# Side-chain swaps in an antibody Fv against a DUF3805 protein

The surface this antibody covered in the models was a patch of beta strands with hydrophobic and aromatic side chains, bordered by loops and several acidic groups. It belongs to a DUF3805 domain-containing protein from Eubacteriales. All structures and binding effects here were computed, and none has been tested experimentally.

Target sequence: MQQNHNGYLNYELPESWCAEENEDQLVLYNPNGEGAMVLSFFNVLSNEMSLEEQIIVMAKKFLDKNAIKLKGSLILVNTEEGKTVLYGEGTTCDAWFMKLWLVAKKRKIVFATYESEQKTDEIKICDSIVNSFCFVYGNF

Starting Fv: VH: QVQLQQSAAELARPGASVKMSCKASGYTSDRYLIHWIKQRPGQGLEWIGYIDFRYGIKEYNQKFRDKTTLTADKSSSTAYMQLSSLTSEDSAVYYCARSRSRKSPIEYWGQGTLVTVSA VL: QAVVTQESALTTSPGETVTLTCRSSTGAVTTGNYANWVQEKPDHLFTGLIGGTSNRVPGVPARFSGSLIGDKAALTITGAQTEDEAIYFCALIINAQWVFGGGTKLTVL

Computed backbone of the complex, before any changes:
Amino acid sequence: MQQNHNGYLNYELPESWCAEENEDQLVLYNPNGEGAMVLSFFNVLSNEMSLEEQIIVMAKKFLDKNAIKLKGSLILVNTEEGKTVLYGEGTTCDAWFMKLWLVAKKRKIVFATYESEQKTDEIKICDSIVNSFCFVYGNF
Amino acid sequence: QVQLQQSAAELARPGASVKMSCKASGYTSDRYLIHWIKQRPGQGLEWIGYIDFRYGIKEYNQKFRDKTTLTADKSSSTAYMQLSSLTSEDSAVYYCARSRSRKSPIEYWGQGTLVTVSA
Amino acid sequence: QAVVTQESALTTSPGETVTLTCRSSTGAVTTGNYANWVQEKPDHLFTGLIGGTSNRVPGVPARFSGSLIGDKAALTITGAQTEDEAIYFCALIINAQWVFGGGTKLTVL
Repeated sequence: MQQNHNGYLNYELPESWCAEENEDQLVLYNPNGEGAMVLSFFNVLSNEMSLEEQIIVMAKKFLDKNAIKLKGSLILVNTEEGKTVLYGEGTTCDAWFMKLWLVAKKRKIVFATYESEQKTDEIKICDSIVNSFCFVYGNF
Repeated sequence: QVQLQQSAAELARPGASVKMSCKASGYTSDRYLIHWIKQRPGQGLEWIGYIDFRYGIKEYNQKFRDKTTLTADKSSSTAYMQLSSLTSEDSAVYYCARSRSRKSPIEYWGQGTLVTVSA
Repeated sequence: QAVVTQESALTTSPGETVTLTCRSSTGAVTTGNYANWVQEKPDHLFTGLIGGTSNRVPGVPARFSGSLIGDKAALTITGAQTEDEAIYFCALIINAQWVFGGGTKLTVL
């Protein structure tokens, strides 16, 4: 089911999932599920770094600030639709599972995280939601 | 050690509202939920709902949706439950209890807040 | 409206094994109901014992175990002790909501 967040992002959300705003973030979750996905929205303000460099810096700062231990490395891909995607997974200091995605195009960045007590099959649904991200731009 | 301290007993008249609190201590993470549970004399436990401190997710038992309002203050680690339009059916002990997530054990319980509604 | 049903009362003796059960009106209890067991001692002292069917809360004695038996969730106390005399509630997640049973009064004589 297609959703629009504040004229910023279109995305596909399964019918069993809910979307709720919490402060400046969008929380996506299945009430019958085990974890929650959080989306944070950013506009690029500097031209000093490439979009790829900016999302790598953002991801590394987030991992350090939250004491997230990566499983493996961050993976960077560029899609045919012009999106740059950085993603990875790991564990929190409380031993929770976490996956993160930074999805960027032009001057917009969505920072998505999913957390659950342990890795679940919900992660496949989260990947599908993130893959559906389509940025909304005004009159162009 | 994790502790849940609930606010003092309330004596109220029909039609009034009361707001009770549940302060969590002894836990440094914000990855937890506070459940609210009602116990009337001679009856079992009724789950009212929960509030998630980290994500702000709230869920209510539909029976209590029009009766209760759940809120939280993350900075003070305190959850609140407001009961509105009180009747004698609302006279009960109300417990808060903590779990780490929606599906995890409901592990630590507060001491309860007695609400007495009398004309 | 889902109903969760428990034995009203059970009696055992110190050292005996006793099993309490928890049934759902909506069908067989599975791991997807995340069965919880909570102990109530005198003066409304509530302590979580088991969640997720079989996961013991830290600090709970090993004599308490949770399982599925047939269509029901079960709490087994292996080698019951006199201090285990209490009321035991089960709770199940049904359609994203917690539903408590009526509680089982366990007497240890």

Numbering runs sequentially along each chain, rather than following an antibody scheme. Binder residues are marked heavy-chain or light-chain, and each candidate was built on, and compared with, the best design so far.

## Heavy-chain R31K and light-chain Y34K

With these swaps, the binder's predicted hold on the target was about unchanged. In CDR-H1, heavy-chain Lys31 kept the arginine's salt bridges to target Asp94 and Glu115. In CDR-L1, light-chain Lys34 replaced a hydrogen bond to target Glu34 with a salt bridge. Elsewhere, hydrogen bonds to both Asp94 and Glu115 disappeared, so gains and losses may have cancelled. The starting design stayed.

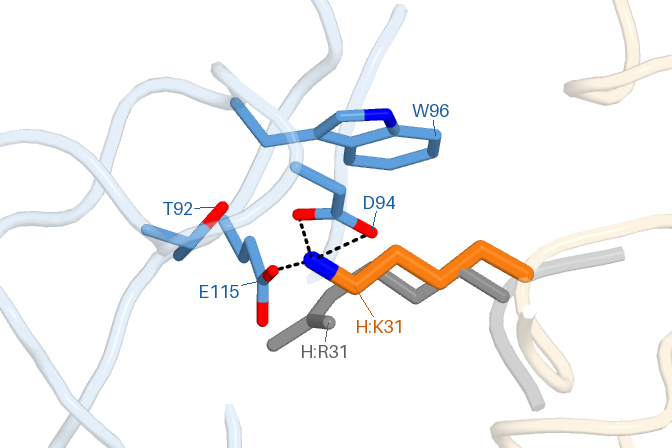
Heavy-chain R31K, with the old side chain gray, the new one orange, and target Thr92, Asp94, Trp96 and Glu115 blue. Here and below, any dashes link polar atoms that lie close in one sampled model; the text counts only contacts that most of the models share.

## Heavy-chain R54T, Y55Q and R102W with light-chain Y34N

This change was predicted to hurt binding badly. The model could not place the binder reliably, leaving no new contacts to read. Previously, heavy-chain Arg54 and Tyr55 had engaged target Glu115, heavy-chain Arg102 had bonded to a target loop's backbone, and light-chain Tyr34 had reached target Glu34. Replacing so many anchors together was probably too much, and the candidate was dropped.

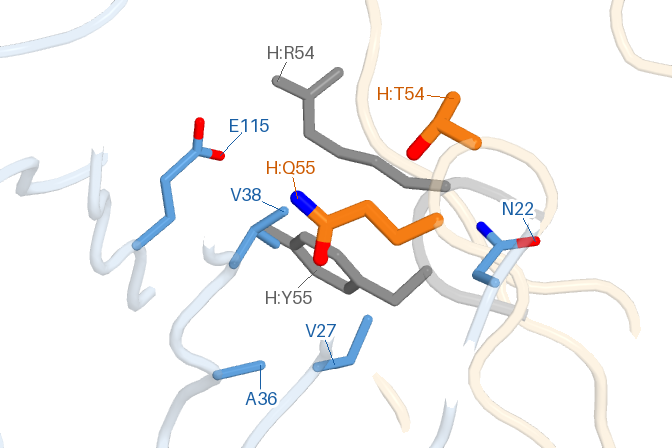
Heavy-chain Y55Q and R54T with target Asn22, Val27, Ala36, Val38 and Glu115.

## Heavy-chain K103E

If I had to sum up the prediction for K103E in a word, it'd be worse. The CDR-H3 lysine had lain along target Asn32, Gly33 and Glu34, hydrogen bonding to the Asn32 backbone. Glutamate kept only the Glu34 contact and brought a negative charge close to target Glu117. Repulsion and the missing bond likely both contributed, so lysine stayed.

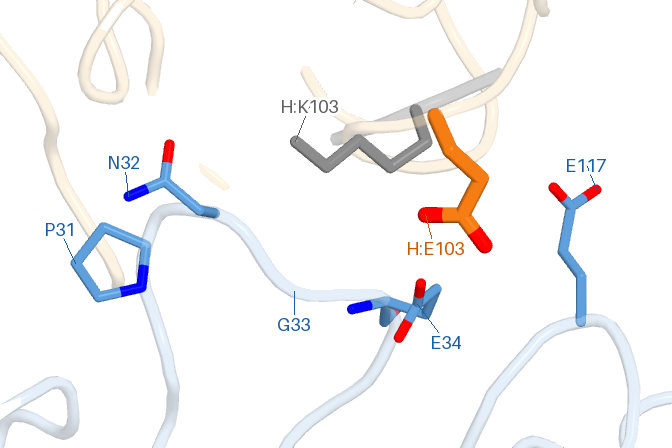
Heavy-chain K103E with target Pro31, Asn32, Gly33, Glu34 and Glu117.

## Heavy-chain R31H and D52F

Relative to the best design so far, this pair was likely beneficial for binding. Heavy-chain His31 exchanged the arginine's salt bridges for hydrogen bonds to the same target residues, Asp94 and Glu115. In CDR-H2, heavy-chain Asp52 had lacked a steady partner, whereas Phe52 rested against target Trp96.

Trading a carboxylate near an acidic surface for an aromatic contact makes chemical sense, but neither swap was isolated here. Both were carried forward.

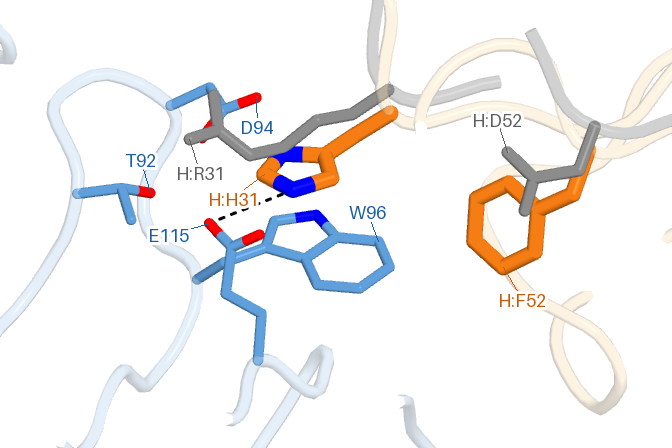
Heavy-chain R31H and D52F with target Thr92, Asp94, Trp96 and Glu115.

## Heavy-chain S104G and light-chain N95D

Once these swaps were made, the binder was expected to grip more loosely. Heavy-chain Ser104 had only grazed target Glu117, and light-chain Asn95 had grazed target Asn32. Neither replacement made a steady contact, and heavy-chain Ser101 and Phe52 both left target Trp96. A more flexible CDR-H3 or the added negative charge might have been responsible. Neither swap was kept.

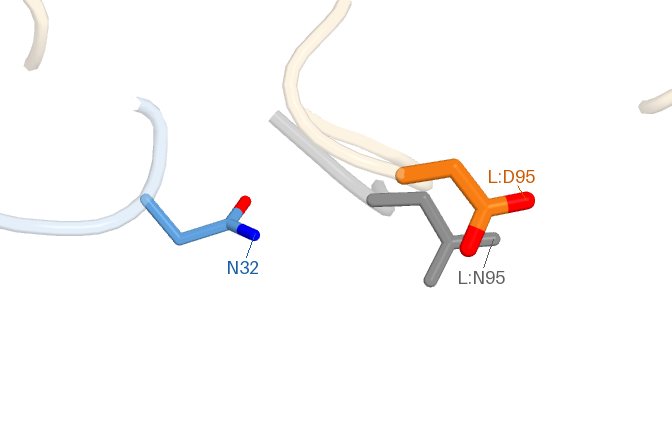
Light-chain N95D with target Asn32.

## Heavy-chain H31L

With H31L, the modelled binder gripped the target worse. Leucine still lay against target Asp94 and Trp96, but could not supply histidine's hydrogen bonds to Asp94 and Glu115. Heavy-chain Phe52 also lost its contact with Trp96. I inferred that this position needed a hydrogen-bond donor as well as bulk, since leucine offered the carboxylates no polar partner. Histidine stayed.

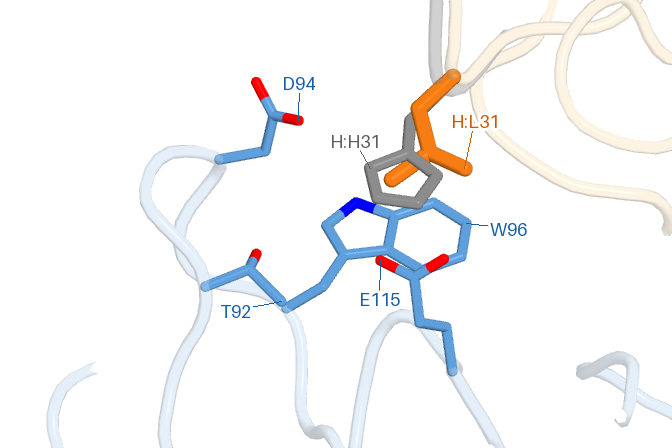
Heavy-chain H31L with target Thr92, Asp94, Trp96 and Glu115.

## Heavy-chain Y55S, G56R and R102A with light-chain A96L

With this set, the predicted hold loosened sharply, and no dependable binding arrangement emerged. Serine removed the heavy-chain Tyr55 ring that had covered target Ala36 and Val38. Alanine removed the heavy-chain Arg102 group that had bonded to the backbone of target Gly33 and Gly35. The other swaps added bulk near target Asn22 and Pro31. The causes could not be separated, and the set was discarded.

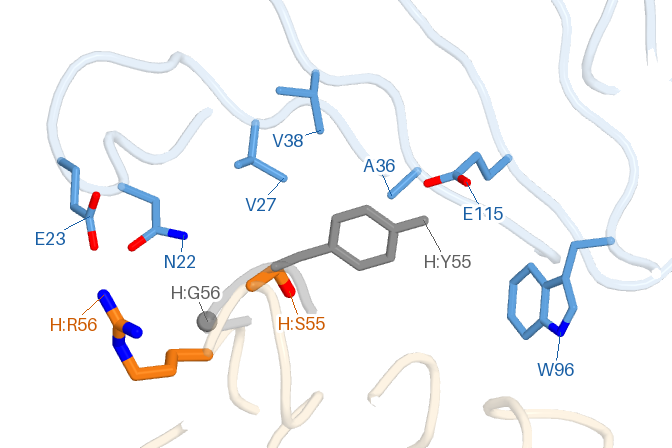
Heavy-chain Y55S and G56R, laid onto the earlier design's pose, with target Asn22, Val27, Ala36, Val38 and Glu115.

## Heavy-chain F52G, G56S, I57L and S101I

This change hurt predicted binding severely. The binder sat differently on the target. Heavy-chain Gly52 lost the Trp96 contact, and heavy-chain Ser56 only skimmed target Asn22 and Glu23. Heavy-chain Leu57 met Asn22 instead of target Val27 and Tyr29, while heavy-chain Ile101 met Tyr29, giving up serine's hydrogen bond to target Glu117. The new contacts apparently could not compensate, and nothing was kept.

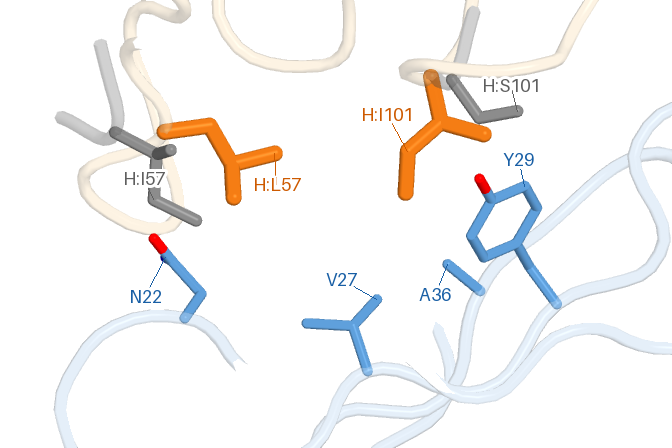
Heavy-chain I57L and S101I, with the old binder laid onto the new pose, beside target Asn22, Val27, Tyr29 and Ala36.

## Heavy-chain H31R and R100S

In a word, the prediction for this pair was worse. Heavy-chain Arg31 recovered its salt bridges to target Asp94 and Glu115. In CDR-H3, however, Ser100 only brushed target Trp96 and Glu117, where heavy-chain Arg100 had formed a salt bridge to Glu117 and bonded to the Asp94 backbone. Serine probably lacked the reach and charge, although reverting histidine may also have mattered. Both swaps were dropped.

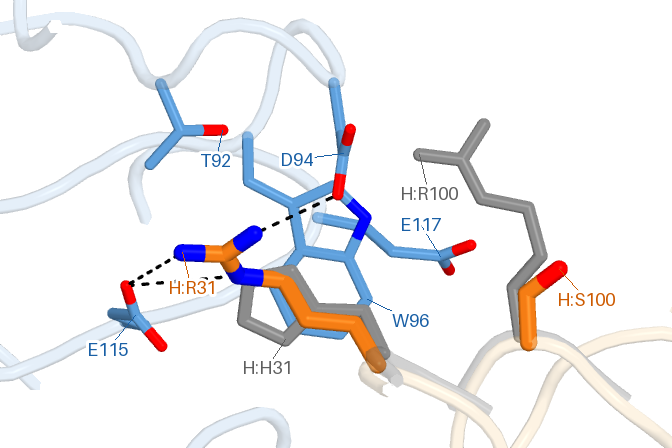
Heavy-chain H31R and R100S with target Thr92, Asp94, Trp96, Glu115 and Glu117.

## Heavy-chain S29F, F52L, Y55F and S104Y

This set was likely very detrimental to binding. The model found no trustworthy placement. The swaps removed heavy-chain Ser29's hydrogen bond to target Asp94, the ring facing target Trp96, and the hydroxyl bonded to target Glu115, while adding bulk near target Glu117. No single swap could be blamed, and the candidate was set aside.

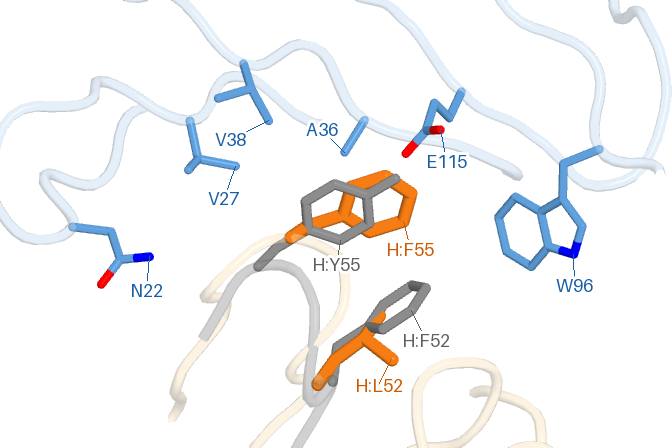
Heavy-chain Y55F and F52L with target Asn22, Val27, Ala36, Val38, Trp96 and Glu115.

## Heavy-chain Y55F

Once Y55F was made alone, the binder was predicted to grip more tightly than the best design so far. Phenylalanine kept the backbone hydrogen bond to target Asn22 and the contacts with target Ala36 and Val38. It rested against target Glu115 instead of hydrogen bonding to it.

Burying a hydroxyl means stripping away its water, and this one may not have repaid that cost, since Glu115 already had heavy-chain His31 and Arg54 as partners. The result also suggested that Y55F alone had not sunk the previous candidate. It was carried forward.

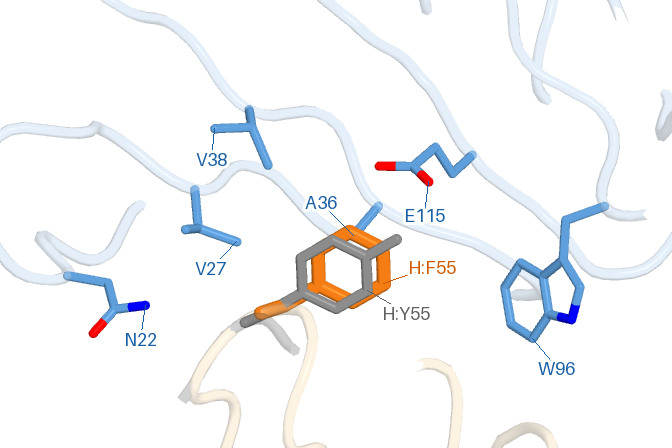
Heavy-chain Y55F with target Asn22, Val27, Ala36, Val38, Trp96 and Glu115.

## Heavy-chain G56L

With G56L, the binder was expected to grip about the same. Glycine had made only glancing contact with target Asn22, and leucine settled against it. There was evidently room, but a hydrocarbon beside a polar amide may have had little to gain. The swap was not adopted from this candidate.

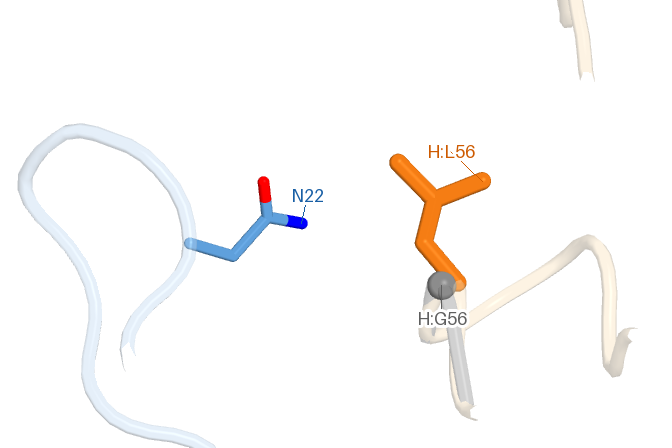
Heavy-chain G56L with target Asn22.

## Heavy-chain F53V, G56L and K58I with light-chain I94H

With these swaps, the predicted hold tightened. Heavy-chain Leu56 only grazed target Asn22, and the other positions had no steady target contact before or after. Heavy-chain Glu59 even lost a hydrogen bond to target Tyr29, so the contacts did not explain the gain. G56L alone had been neutral, which pointed to the other swaps or their combination, perhaps acting through loop shape. All four were carried forward.

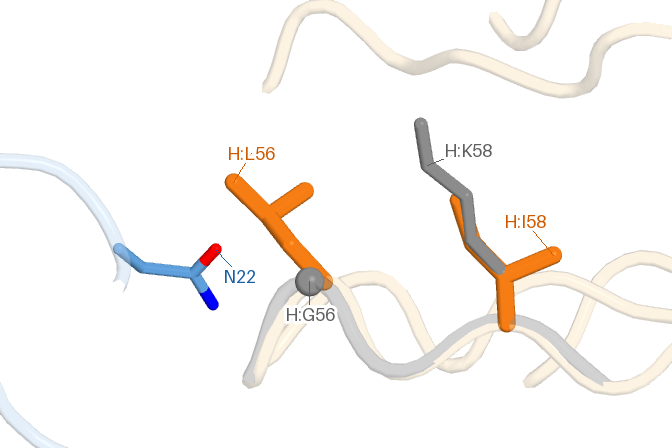
Heavy-chain G56L and K58I with target Asn22.

## Heavy-chain F55Y, R100Y and R102K with light-chain Y34R

This change was computed to hurt binding greatly. Heavy-chain Tyr55 restored the previously disfavored hydroxyl beside target Glu115. Heavy-chain Tyr100 hydrogen bonded to target Trp96 and the Asp94 backbone, but lost the salt bridge to Glu117. Heavy-chain Lys102 bonded to the backbone of target Asn30 and Gly33 instead of Gly33 and Gly35, and light-chain Arg34 found no steady partner. Extra hydrogen bonds evidently did not guarantee a better fit, and the set was dropped.

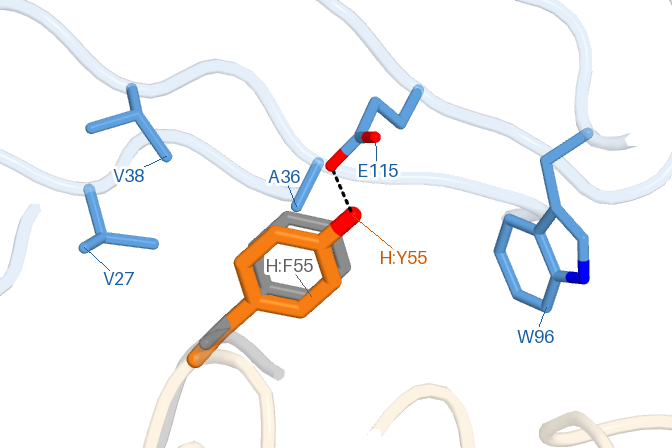
Heavy-chain F55Y with target Val27, Ala36, Val38, Trp96 and Glu115.

## Heavy-chain R54K and light-chain A96W

My one-word summary of this prediction would be worse. Heavy-chain Lys54 kept the charge but hardly reached target Glu115, losing arginine's salt bridge. In CDR-L3, light-chain Trp96 lay against target Pro31 and Asn32 but lost the backbone hydrogen bond that alanine had made to Asn32. Shorter reach or excess bulk could each have contributed, and neither swap was kept.

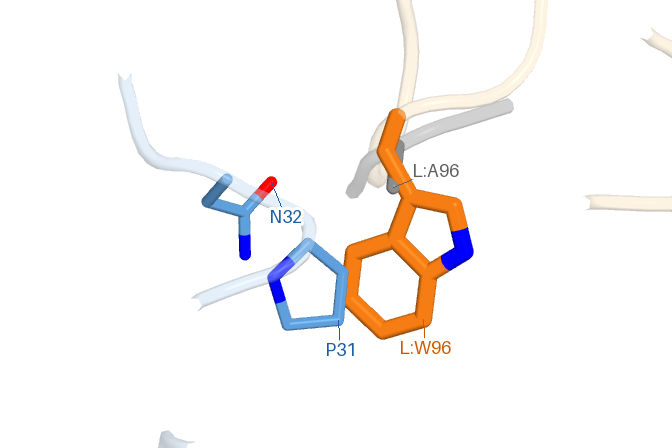
Light-chain A96W with target Pro31 and Asn32.

## Heavy-chain I57M and R102T

Against the best design so far, this pair was likely highly detrimental to binding. Heavy-chain Met57 kept contact with target Tyr29 but lost Val27. Heavy-chain Thr102 only brushed target Gly33, giving up arginine's backbone bonds to Gly33 and Gly35, although heavy-chain Lys103 picked up a bond to Gly33. Threonine was probably too short, but methionine may have shared the blame. Both swaps were dropped.

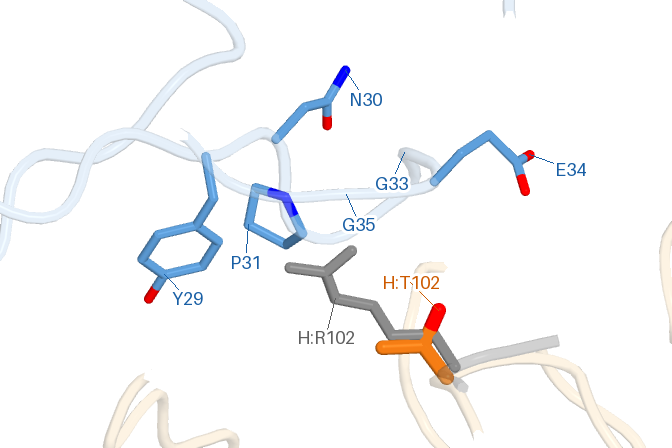
Heavy-chain R102T with target Tyr29, Asn30, Pro31, Gly33, Glu34 and Gly35.

## The resulting design and what the target favored

The best design overall carried heavy-chain R31H, D52F, F53V, Y55F, G56L and K58I, plus light-chain I94H. It was predicted to bind far better than the starting Fv, with a confidently modelled interface.

Final Fv: VH: QVQLQQSAAELARPGASVKMSCKASGYTSDHYLIHWIKQRPGQGLEWIGYIFVRFLIIEYNQKFRDKTTLTADKSSSTAYMQLSSLTSEDSAVYYCARSRSRKSPIEYWGQGTLVTVSA VL: QAVVTQESALTTSPGETVTLTCRSSTGAVTTGNYANWVQEKPDHLFTGLIGGTSNRVPGVPARFSGSLIGDKAALTITGAQTEDEAIYFCALIHNAQWVFGGGTKLTVL

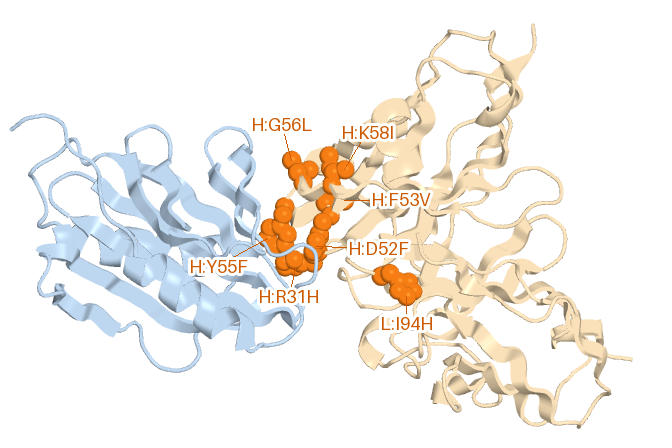
The whole final complex, with the target pale blue, the binder pale orange, and side chains that differ from the start as orange spheres.

On the target's strands, the predictions favored hydrophobic side chains: heavy-chain Phe55 over Ala36 and Val38, Ile57 against Val27 and Tyr29, and Phe52 against Trp96. The clearest evidence was at heavy-chain position 55, where phenylalanine alone beat tyrosine.

Around the target's acidic groups, they favored donors and positive charges. Heavy-chain Ser29 and His31 served Asp94, His31 and Arg54 served Glu115, and Arg100 and Ser101 served Glu117. The target loop from Pro31 to Gly35 took backbone hydrogen bonds from heavy-chain Arg102 and Lys103 and light-chain Ala96, with Lys103 also pairing with target Glu34.

The predictions argued most directly against an acid at heavy-chain position 103 and a nonpolar leucine at heavy-chain position 31. Every candidate that replaced heavy-chain Arg54, Ile57, Arg100 or Arg102 also fared worse, though always alongside other swaps. On balance, the models favored preserving those side chains, including arginine's reach and not just its charge.